Researcher: The target is a DUF7344 domain-containing protein from Natrialbaceae: MKYGVSMKPQTENPNDGETPSVASTDLFVAFSAERRQHALAYLAQKPAAIPLGDLAEYLTLVEGDPSYDRYERVLTDLYHNHVPKLVDAGIVTYERETELVALSVTRRVLSPYLQLAELETVSSASND

The starting design is a 63-residue minibinder: KKEMLEIVKIFQEYLKDDEYYQKRFNIAESLINDLDDDLTDDMIIFFMQFFRRAIRRIRRRLN

This is the structural model for those sequences.
Amino acid sequence: MKYGVSMKPQTENPNDGETPSVASTDLFVAFSAERRQHALAYLAQKPAAIPLGDLAEYLTLVEGDPSYDRYERVLTDLYHNHVPKLVDAGIVTYERETELVALSVTRRVLSPYLQLAELETVSSASND
Amino acid sequence: KKEMLEIVKIFQEYLKDDEYYQKRFNIAESLINDLDDDLTDDMIIFFMQFFRRAIRRIRRRLN
């Protein structure tokens, strides 16, 4: 079925009607915390879903002074606070059985926000 | 919204020779222009973080 009787309009959505659209308010929710900014920057560099533990490890390293205690606090904060917010905003998916997290939007959707946060480390536009 | 655009224009003048920040001010202006007049707390927080970074750069330029 190709949306002949679908609830979604076919012509007015600036995003693909096959995926959830993300409003600018949702992007600002996602980018309003520094930890979420770094998380999204890292996920934007990955071609596929990654374990939540890998994301927590990265954030622990970026924030400095890594230790197992820091890692556990970062992981707990991600799981209980940031991942739910990002899922609710429609920006990531989280699979509970596999513990994998992935972007549900393209890197291009994130790019303007990452540039303002000074976190687009692999783009030539960031260094122009 | 109008106040944020005025801040961007002021910062653009202070950093007019900074190509890195000029690109970011253009992005900020575009994002702000797309907003409704009712700004959410998250929008304000995000732009305040950006403006704080820009102020730090301006201070380095002024001493």

How does it sit?

Modeller: The binder's second and third helices cover a hydrophobic patch formed by target Phe28, Phe31, Tyr113 and Leu116, with hydrogen bonds to nearby Ser32, Gln37 and Glu118. All structures and binding effects here are computed, so they are plausible estimates rather than measurements.

Researcher: What happens if we mutate the binder's arginine 24 to lysine and arginine 53 to methionine?

Modeller: The arginines hydrogen-bond to the target backbone at Gln115 and Leu116, respectively. The variant is expected to make little difference, so the starting design stays. Lys24 keeps its bond, while Met53 loses its own but still touches target Ala117 and Glu118, suggesting that bond is dispensable.

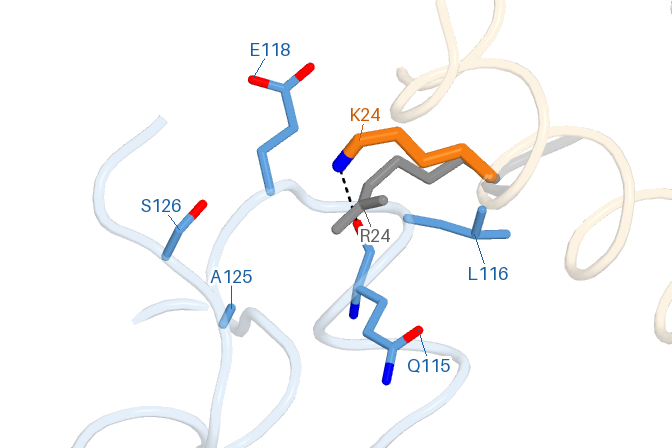
Arginine 24 to lysine near Gln115, Leu116 and Glu118, with the old side chain gray, the new one orange and target residues blue. These views use one predicted model apiece and draw its polar contacts as dashes; the discussion ignores those that don't recur across predictions.

Researcher: And aspartate 42 to serine with phenylalanine 46 to methionine?

Modeller: Asp42 hydrogen-bonds to target Ser32, and Phe46 touches all four patch residues. This pair is expected to hurt. Ser42 loses the bond, while Met46 keeps the same neighbours but may fill the space less well than a ring.

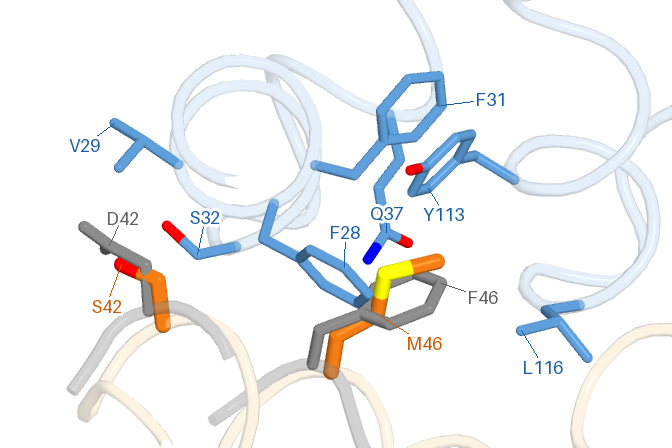
Aspartate 42 to serine and phenylalanine 46 to methionine, near target Phe28, Phe31 and Ser32.

Researcher: What if phenylalanine 46 to methionine comes with glutamate 19 to asparagine?

Modeller: Unlike Phe46, Glu19 has no lasting target contact. The variant is expected to hurt. Asn19 stays off the interface, and both Met46 and binder Arg24 lose target Leu116. With two variants sharing Met46, the missing ring is the likely cause.

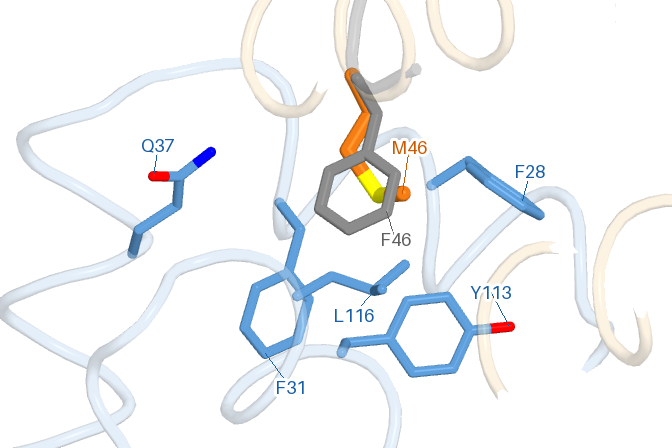
Phenylalanine 46 to methionine among target Phe28, Phe31, Tyr113 and Leu116.

Researcher: How about leucine 31 to phenylalanine and phenylalanine 47 to methionine?

Modeller: Leu31 rests on target Tyr113, and Phe47 on target Phe28. These mutations are expected to hurt. Phe31 reaches more of the patch, but Met47 disengages and binder Ala28 loses target Leu116. Those losses may outweigh the gain.

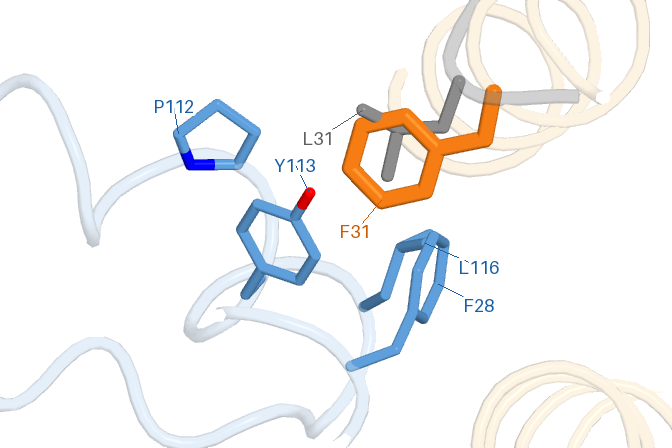
Leucine 31 to phenylalanine beside target Phe28, Pro112, Tyr113 and Leu116.

Researcher: Glutamine 12 to lysine with arginine 24 to leucine?

Modeller: Gln12 is off the interface, while Arg24 lies against target Gln115 and Leu116. The variant is expected to help and becomes the incumbent, the design that later mutations build on. Leu24 gives up the backbone bond and touches target Leu116 and Glu118, while binder Arg53 gains a salt bridge to Glu118. That bridge may contribute, though Lys12 could too.

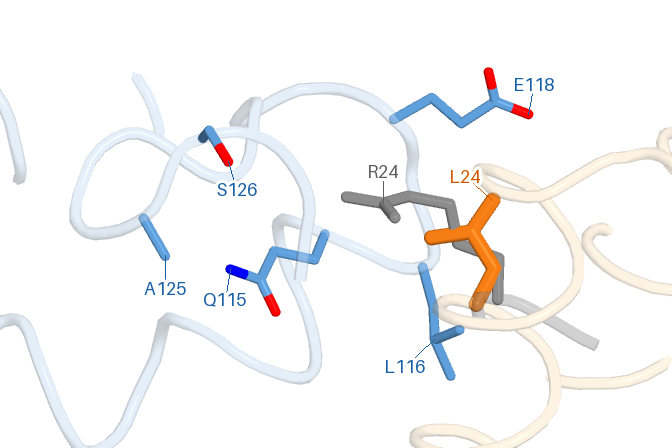
Arginine 24 to leucine near target Gln115, Leu116 and Glu118.

Researcher: What about isoleucine 27 to phenylalanine and leucine 35 to valine?

Modeller: Ile27 meets target Pro112, Gln115 and Leu116, and Leu35, in a binder loop, meets Phe28. This is expected to hurt badly. Phe27 loses Gln115, Val35 loses its contact, and the salt bridge disappears. The ring may be too bulky and the valine too short.

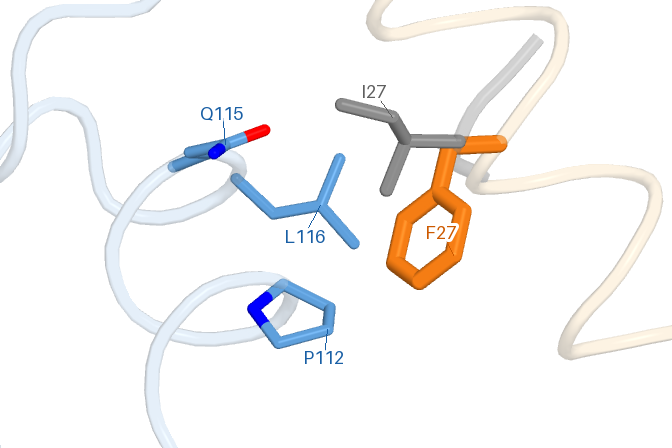
Isoleucine 27 to phenylalanine beside target Pro112, Gln115 and Leu116.

Researcher: And leucine 24 to phenylalanine with leucine 31 to tyrosine?

Modeller: Leu24 touches target Leu116 and Glu118, and Leu31 now touches Pro112 and Tyr113. The pair is expected to hurt greatly. No reliable placement of the binder emerges, so contacts cannot explain why.

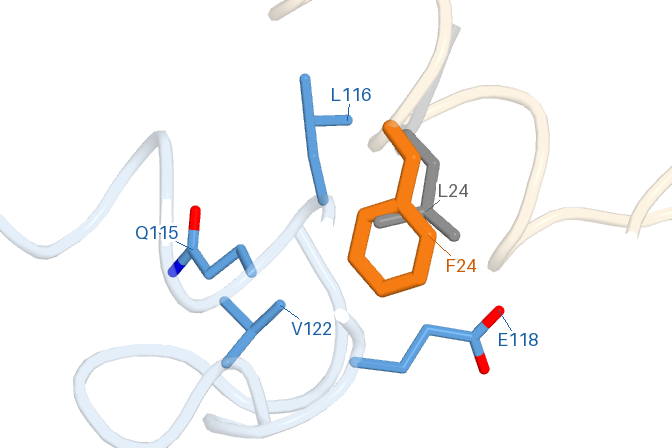
Leucine 24 to phenylalanine, overlaid on the earlier design's pose, near target Leu116, Glu118 and Val122.

Researcher: Isoleucine 27 to arginine, plus leucine 35 to phenylalanine?

Modeller: These replace the packing around target Pro112 and Phe28, and are expected to hurt severely. Arg27 hydrogen-bonds to target Gln115, but Phe35 leaves Phe28 for Thr25, which binder Met43 loses. The added bond apparently cannot make up for disturbed packing.

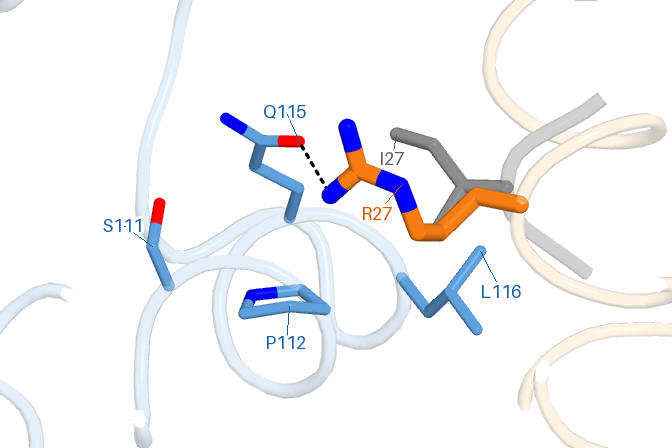
Isoleucine 27 to arginine beside target Pro112, Gln115 and Leu116.

Researcher: How do tyrosine 20 to glutamate and leucine 24 to arginine fare?

Modeller: Tyr20 currently touches target Val122, and Leu24 touches Leu116 and Glu118. Together the mutations are expected to help, and both enter the incumbent. Glu20 keeps Val122, while Arg24 regains the backbone bond to target Gln115 and lies along Leu116 and Val122. Binder Arg53 loses its salt bridge, so that seems inessential. Glu20, one helical turn from Arg24, might steady it through charge attraction.

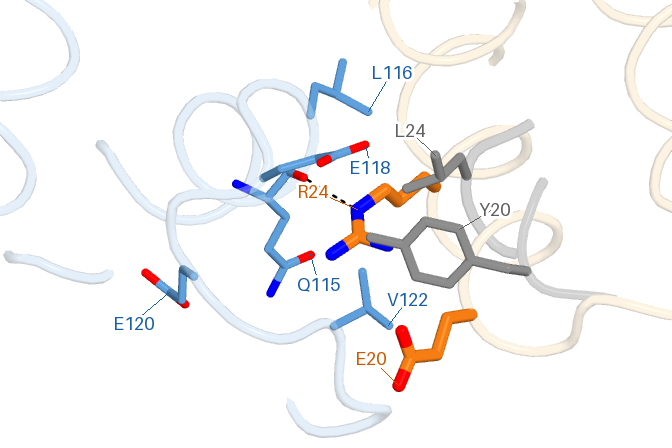
Tyrosine 20 to glutamate and leucine 24 to arginine, near target Gln115, Leu116 and Val122.

Researcher: What of glutamate 20 to phenylalanine with isoleucine 45 to arginine?

Modeller: Glu20 sits against target Val122, and Ile45 against Ser32. This variant is expected to hurt considerably. Phe20 shifts to target Glu118 and Arg45 keeps Ser32. These modest contact changes leave so large a setback unexplained.

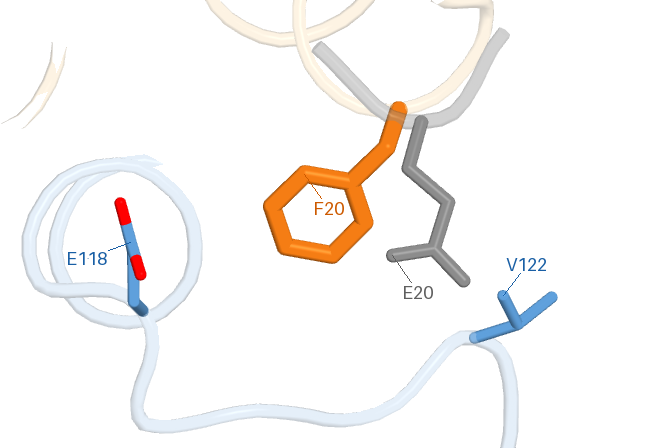
Glutamate 20 to phenylalanine near target Glu118 and Val122.

Researcher: Alanine 28 to glutamine and phenylalanine 46 to valine?

Modeller: Binder Ala28 touches target Leu116, and Phe46 spans the patch. The mutations are expected to hurt. Gln28 keeps its contact, while Val46 gains target Ser32 but loses Tyr113 and Leu116. Valine is probably too small to reach across.

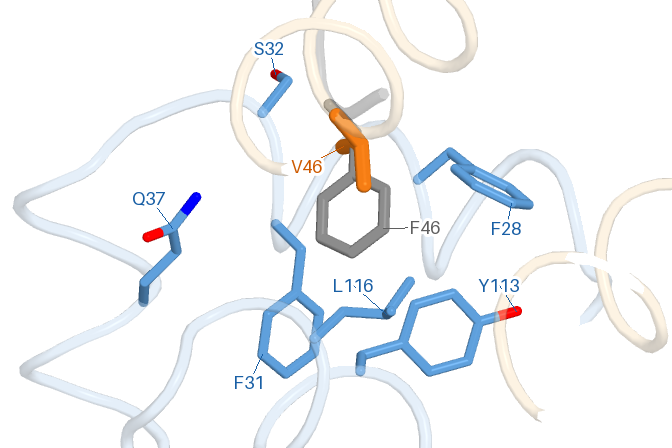
Phenylalanine 46 to valine among target Phe28, Phe31, Ser32, Tyr113 and Leu116.

Researcher: And tyrosine 21 to phenylalanine with phenylalanine 50 to asparagine?

Modeller: Tyr21 hydrogen-bonds to target Glu118, and Phe50 covers Leu116. Replacing both is expected to hurt badly. Phe21, lacking the hydroxyl, loses Glu118. Asn50 still touches Leu116, although binder Ile27 no longer does. Both the lost bond and a polar amide against leucine could be costly.

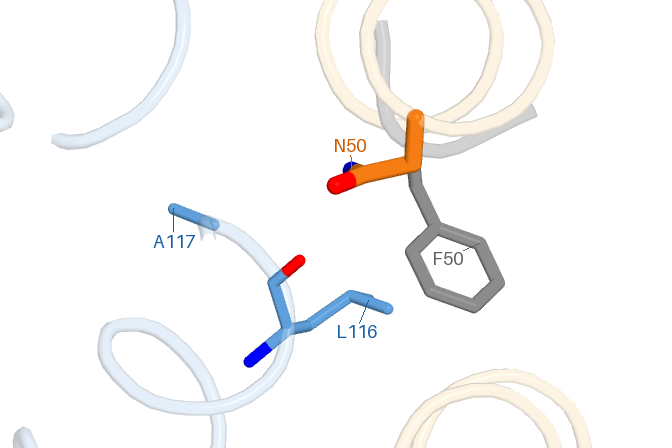
Phenylalanine 50 to asparagine beside target Leu116 and Ala117.

Researcher: Suppose tyrosine 21 to phenylalanine comes with arginine 24 to leucine.

Modeller: The old residues hydrogen-bond to target Glu118 and the Gln115 backbone. This combination is expected to hurt. Phe21 only grazes Glu118, and Leu24 touches Gln115 and Leu116 without bonding. Since Leu24 appears in an earlier favored variant, suspicion falls on the lost hydroxyl, though position 20 also differs now.

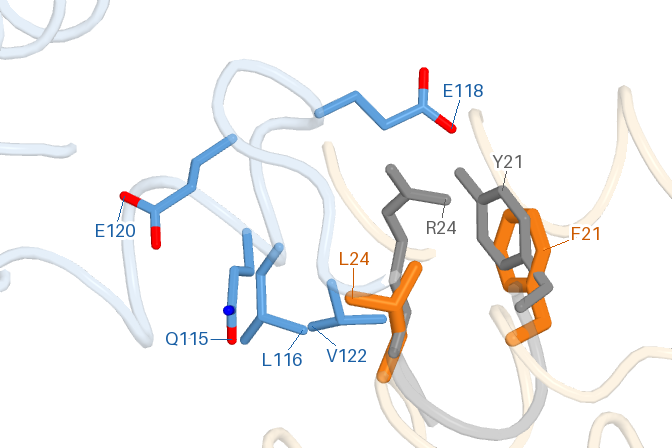
Tyrosine 21 to phenylalanine and arginine 24 to leucine, near target Gln115, Leu116 and Glu118.

Researcher: What about methionine 43 to glutamate and arginine 53 to lysine?

Modeller: Met43 touches target Thr25 and Phe28, and Arg53 bonds to the Leu116 backbone. The pair is expected to help, making this the incumbent. Glu43 keeps only Phe28, and Lys53 stays against target Ala117 and Glu118 without the bond. The contacts do not explain the gain, though glutamate might suit a partly exposed position.

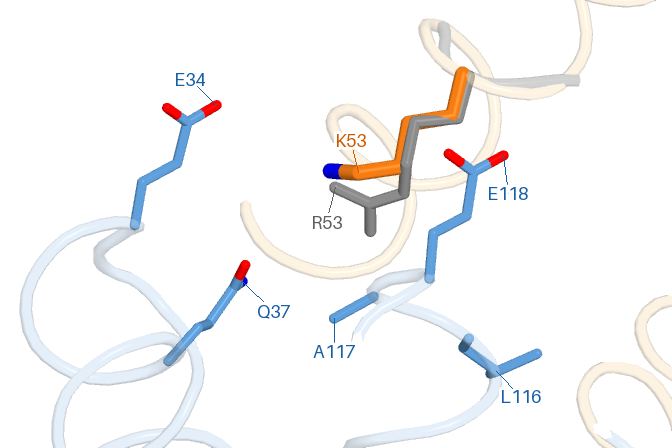
Arginine 53 to lysine near target Leu116, Ala117 and Glu118.

Researcher: Glutamate 43 to tryptophan with phenylalanine 50 to isoleucine?

Modeller: Glu43 leans on target Phe28, and Phe50 on Leu116. This is expected to hurt greatly. Both replacements keep those partners, but binder Arg24 and Ala28 lose Leu116, suggesting that the new shapes unsettle the second helix.

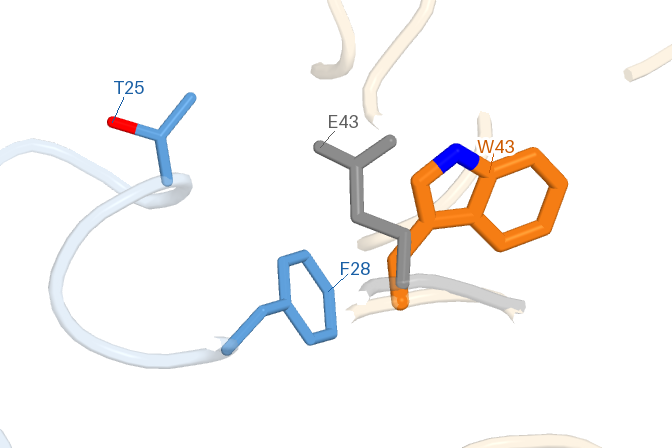
Glutamate 43 to tryptophan beside target Thr25 and Phe28.

Researcher: How about aspartate 42 to alanine and glutamine 49 to tryptophan?

Modeller: Asp42 hydrogen-bonds to target Ser32, and Gln49 to the Ser32 backbone and Gln37. The variant is expected to hurt severely. Ala42 retains target Phe28 and Val29, and Trp49 meets Glu34, but all those bonds vanish, which probably accounts for the cost.

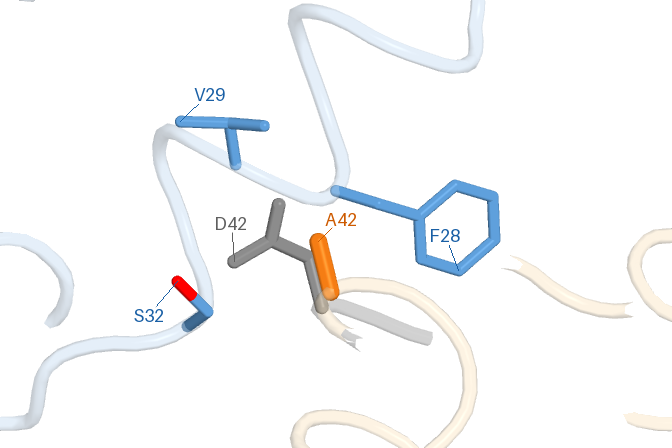
Aspartate 42 to alanine beside target Phe28, Val29 and Ser32.

Researcher: And lysine 53 to arginine with isoleucine 55 to arginine?

Modeller: Lys53 touches target Ala117 and Glu118, while Ile55 has no consistent target partner. These are expected to hurt, even though Arg53 adds hydrogen bonds to target Gln37 and the Leu116 backbone. Arg55 remains off the interface, so the contacts offer no explanation.

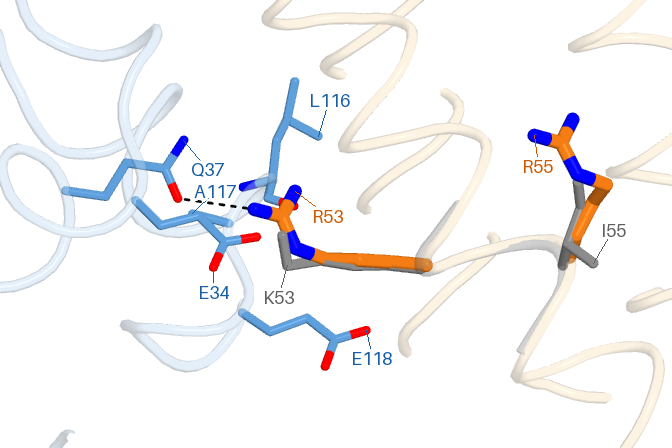
Lysine 53 to arginine and isoleucine 55 to arginine, with target Gln37, Leu116 and Glu118.

Researcher: Glutamate 20 to methionine, plus lysine 53 to phenylalanine?

Modeller: Glu20 meets target Val122, and Lys53 meets Ala117 and Glu118. Swapping them is expected to hurt. Met20 disengages and Phe53 keeps its neighbours, while binder Gln49 loses its bond to target Ser32. Charged side chains may suit these edge positions better.

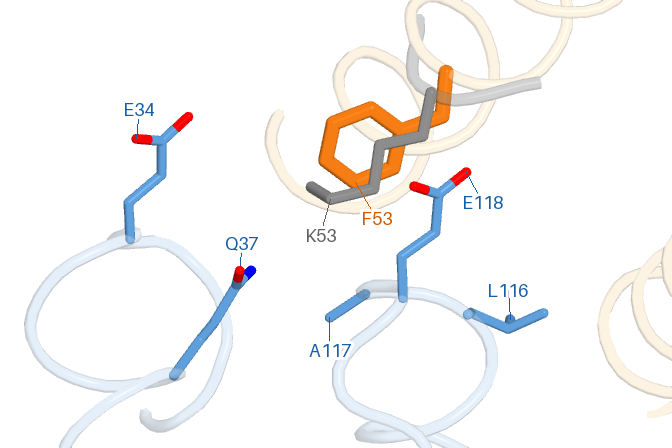
Lysine 53 to phenylalanine near target Ala117 and Glu118.

Researcher: What about arginine 24 to lysine and isoleucine 27 to leucine?

Modeller: Arg24 bonds to the target's Gln115 backbone, and Ile27 touches Pro112, Gln115 and Leu116. The pair is expected to hurt. Lys24 trades that bond for a salt bridge to target Glu118, and Leu27 keeps only Gln115. Isoleucine's branching may fit better, though neither mutation is isolated.

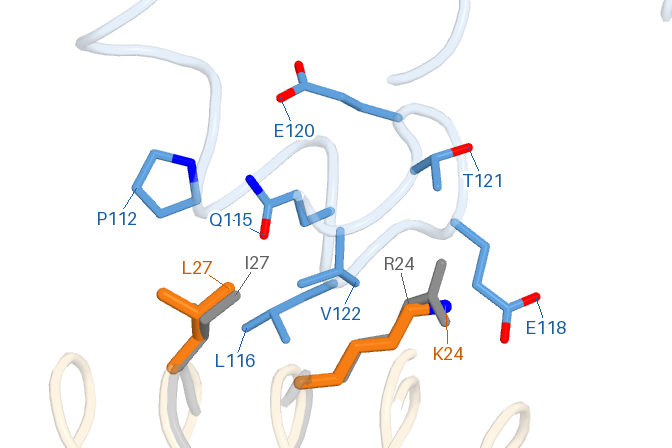
Arginine 24 to lysine and isoleucine 27 to leucine, near target Pro112, Gln115, Leu116 and Glu118.

Researcher: Which design comes out best?

Modeller: The incumbent, which is predicted to bind far better than the start. It carries glutamine 12 to lysine, tyrosine 20 to glutamate, methionine 43 to glutamate and arginine 53 to lysine, with position 24 back at arginine.

Its sequence is: KKEMLEIVKIFKEYLKDDEEYQKRFNIAESLINDLDDDLTDDEIIFFMQFFRKAIRRIRRRLN

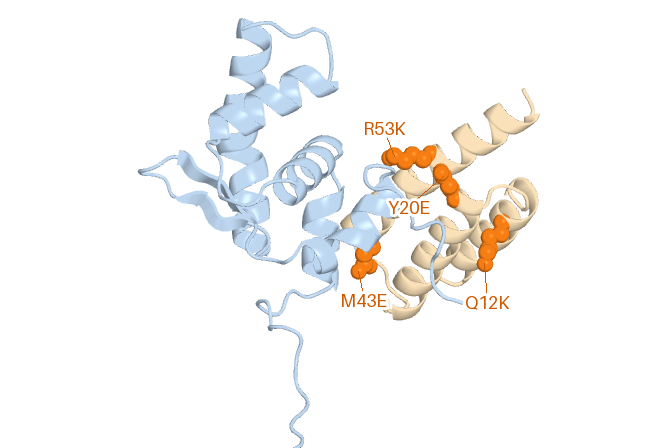
The final complex, with the target pale blue, the binder pale orange and side chains that differ from the start as orange spheres.

Researcher: So what does this target want from a binder?

Modeller: The predictions favor a closely fitted hydrophobic centre. Binder Phe46 spans the patch, Phe47 and Leu35 cover target Phe28, and binder Ile27, Ala28, Leu31 and Phe50 cover the target stretch from Pro112 to Leu116. Around that, they favor hydrogen bonds from binder Asp42 and Gln49 to target Ser32, from Gln49 to target Gln37, and from binder Tyr21 to target Glu118. At the binder's edges they favor charged residues: Glu20 alongside Arg24, and Glu43 together with Lys53.

They disfavor replacing the central rings, removing the bonds to Ser32 and Gln37 or the Tyr21 hydroxyl, and adding aromatic bulk around the patch. An extra hydrogen bond or salt bridge does not guarantee better predicted binding. Because the mutations come in pairs, each single-position preference remains an inference.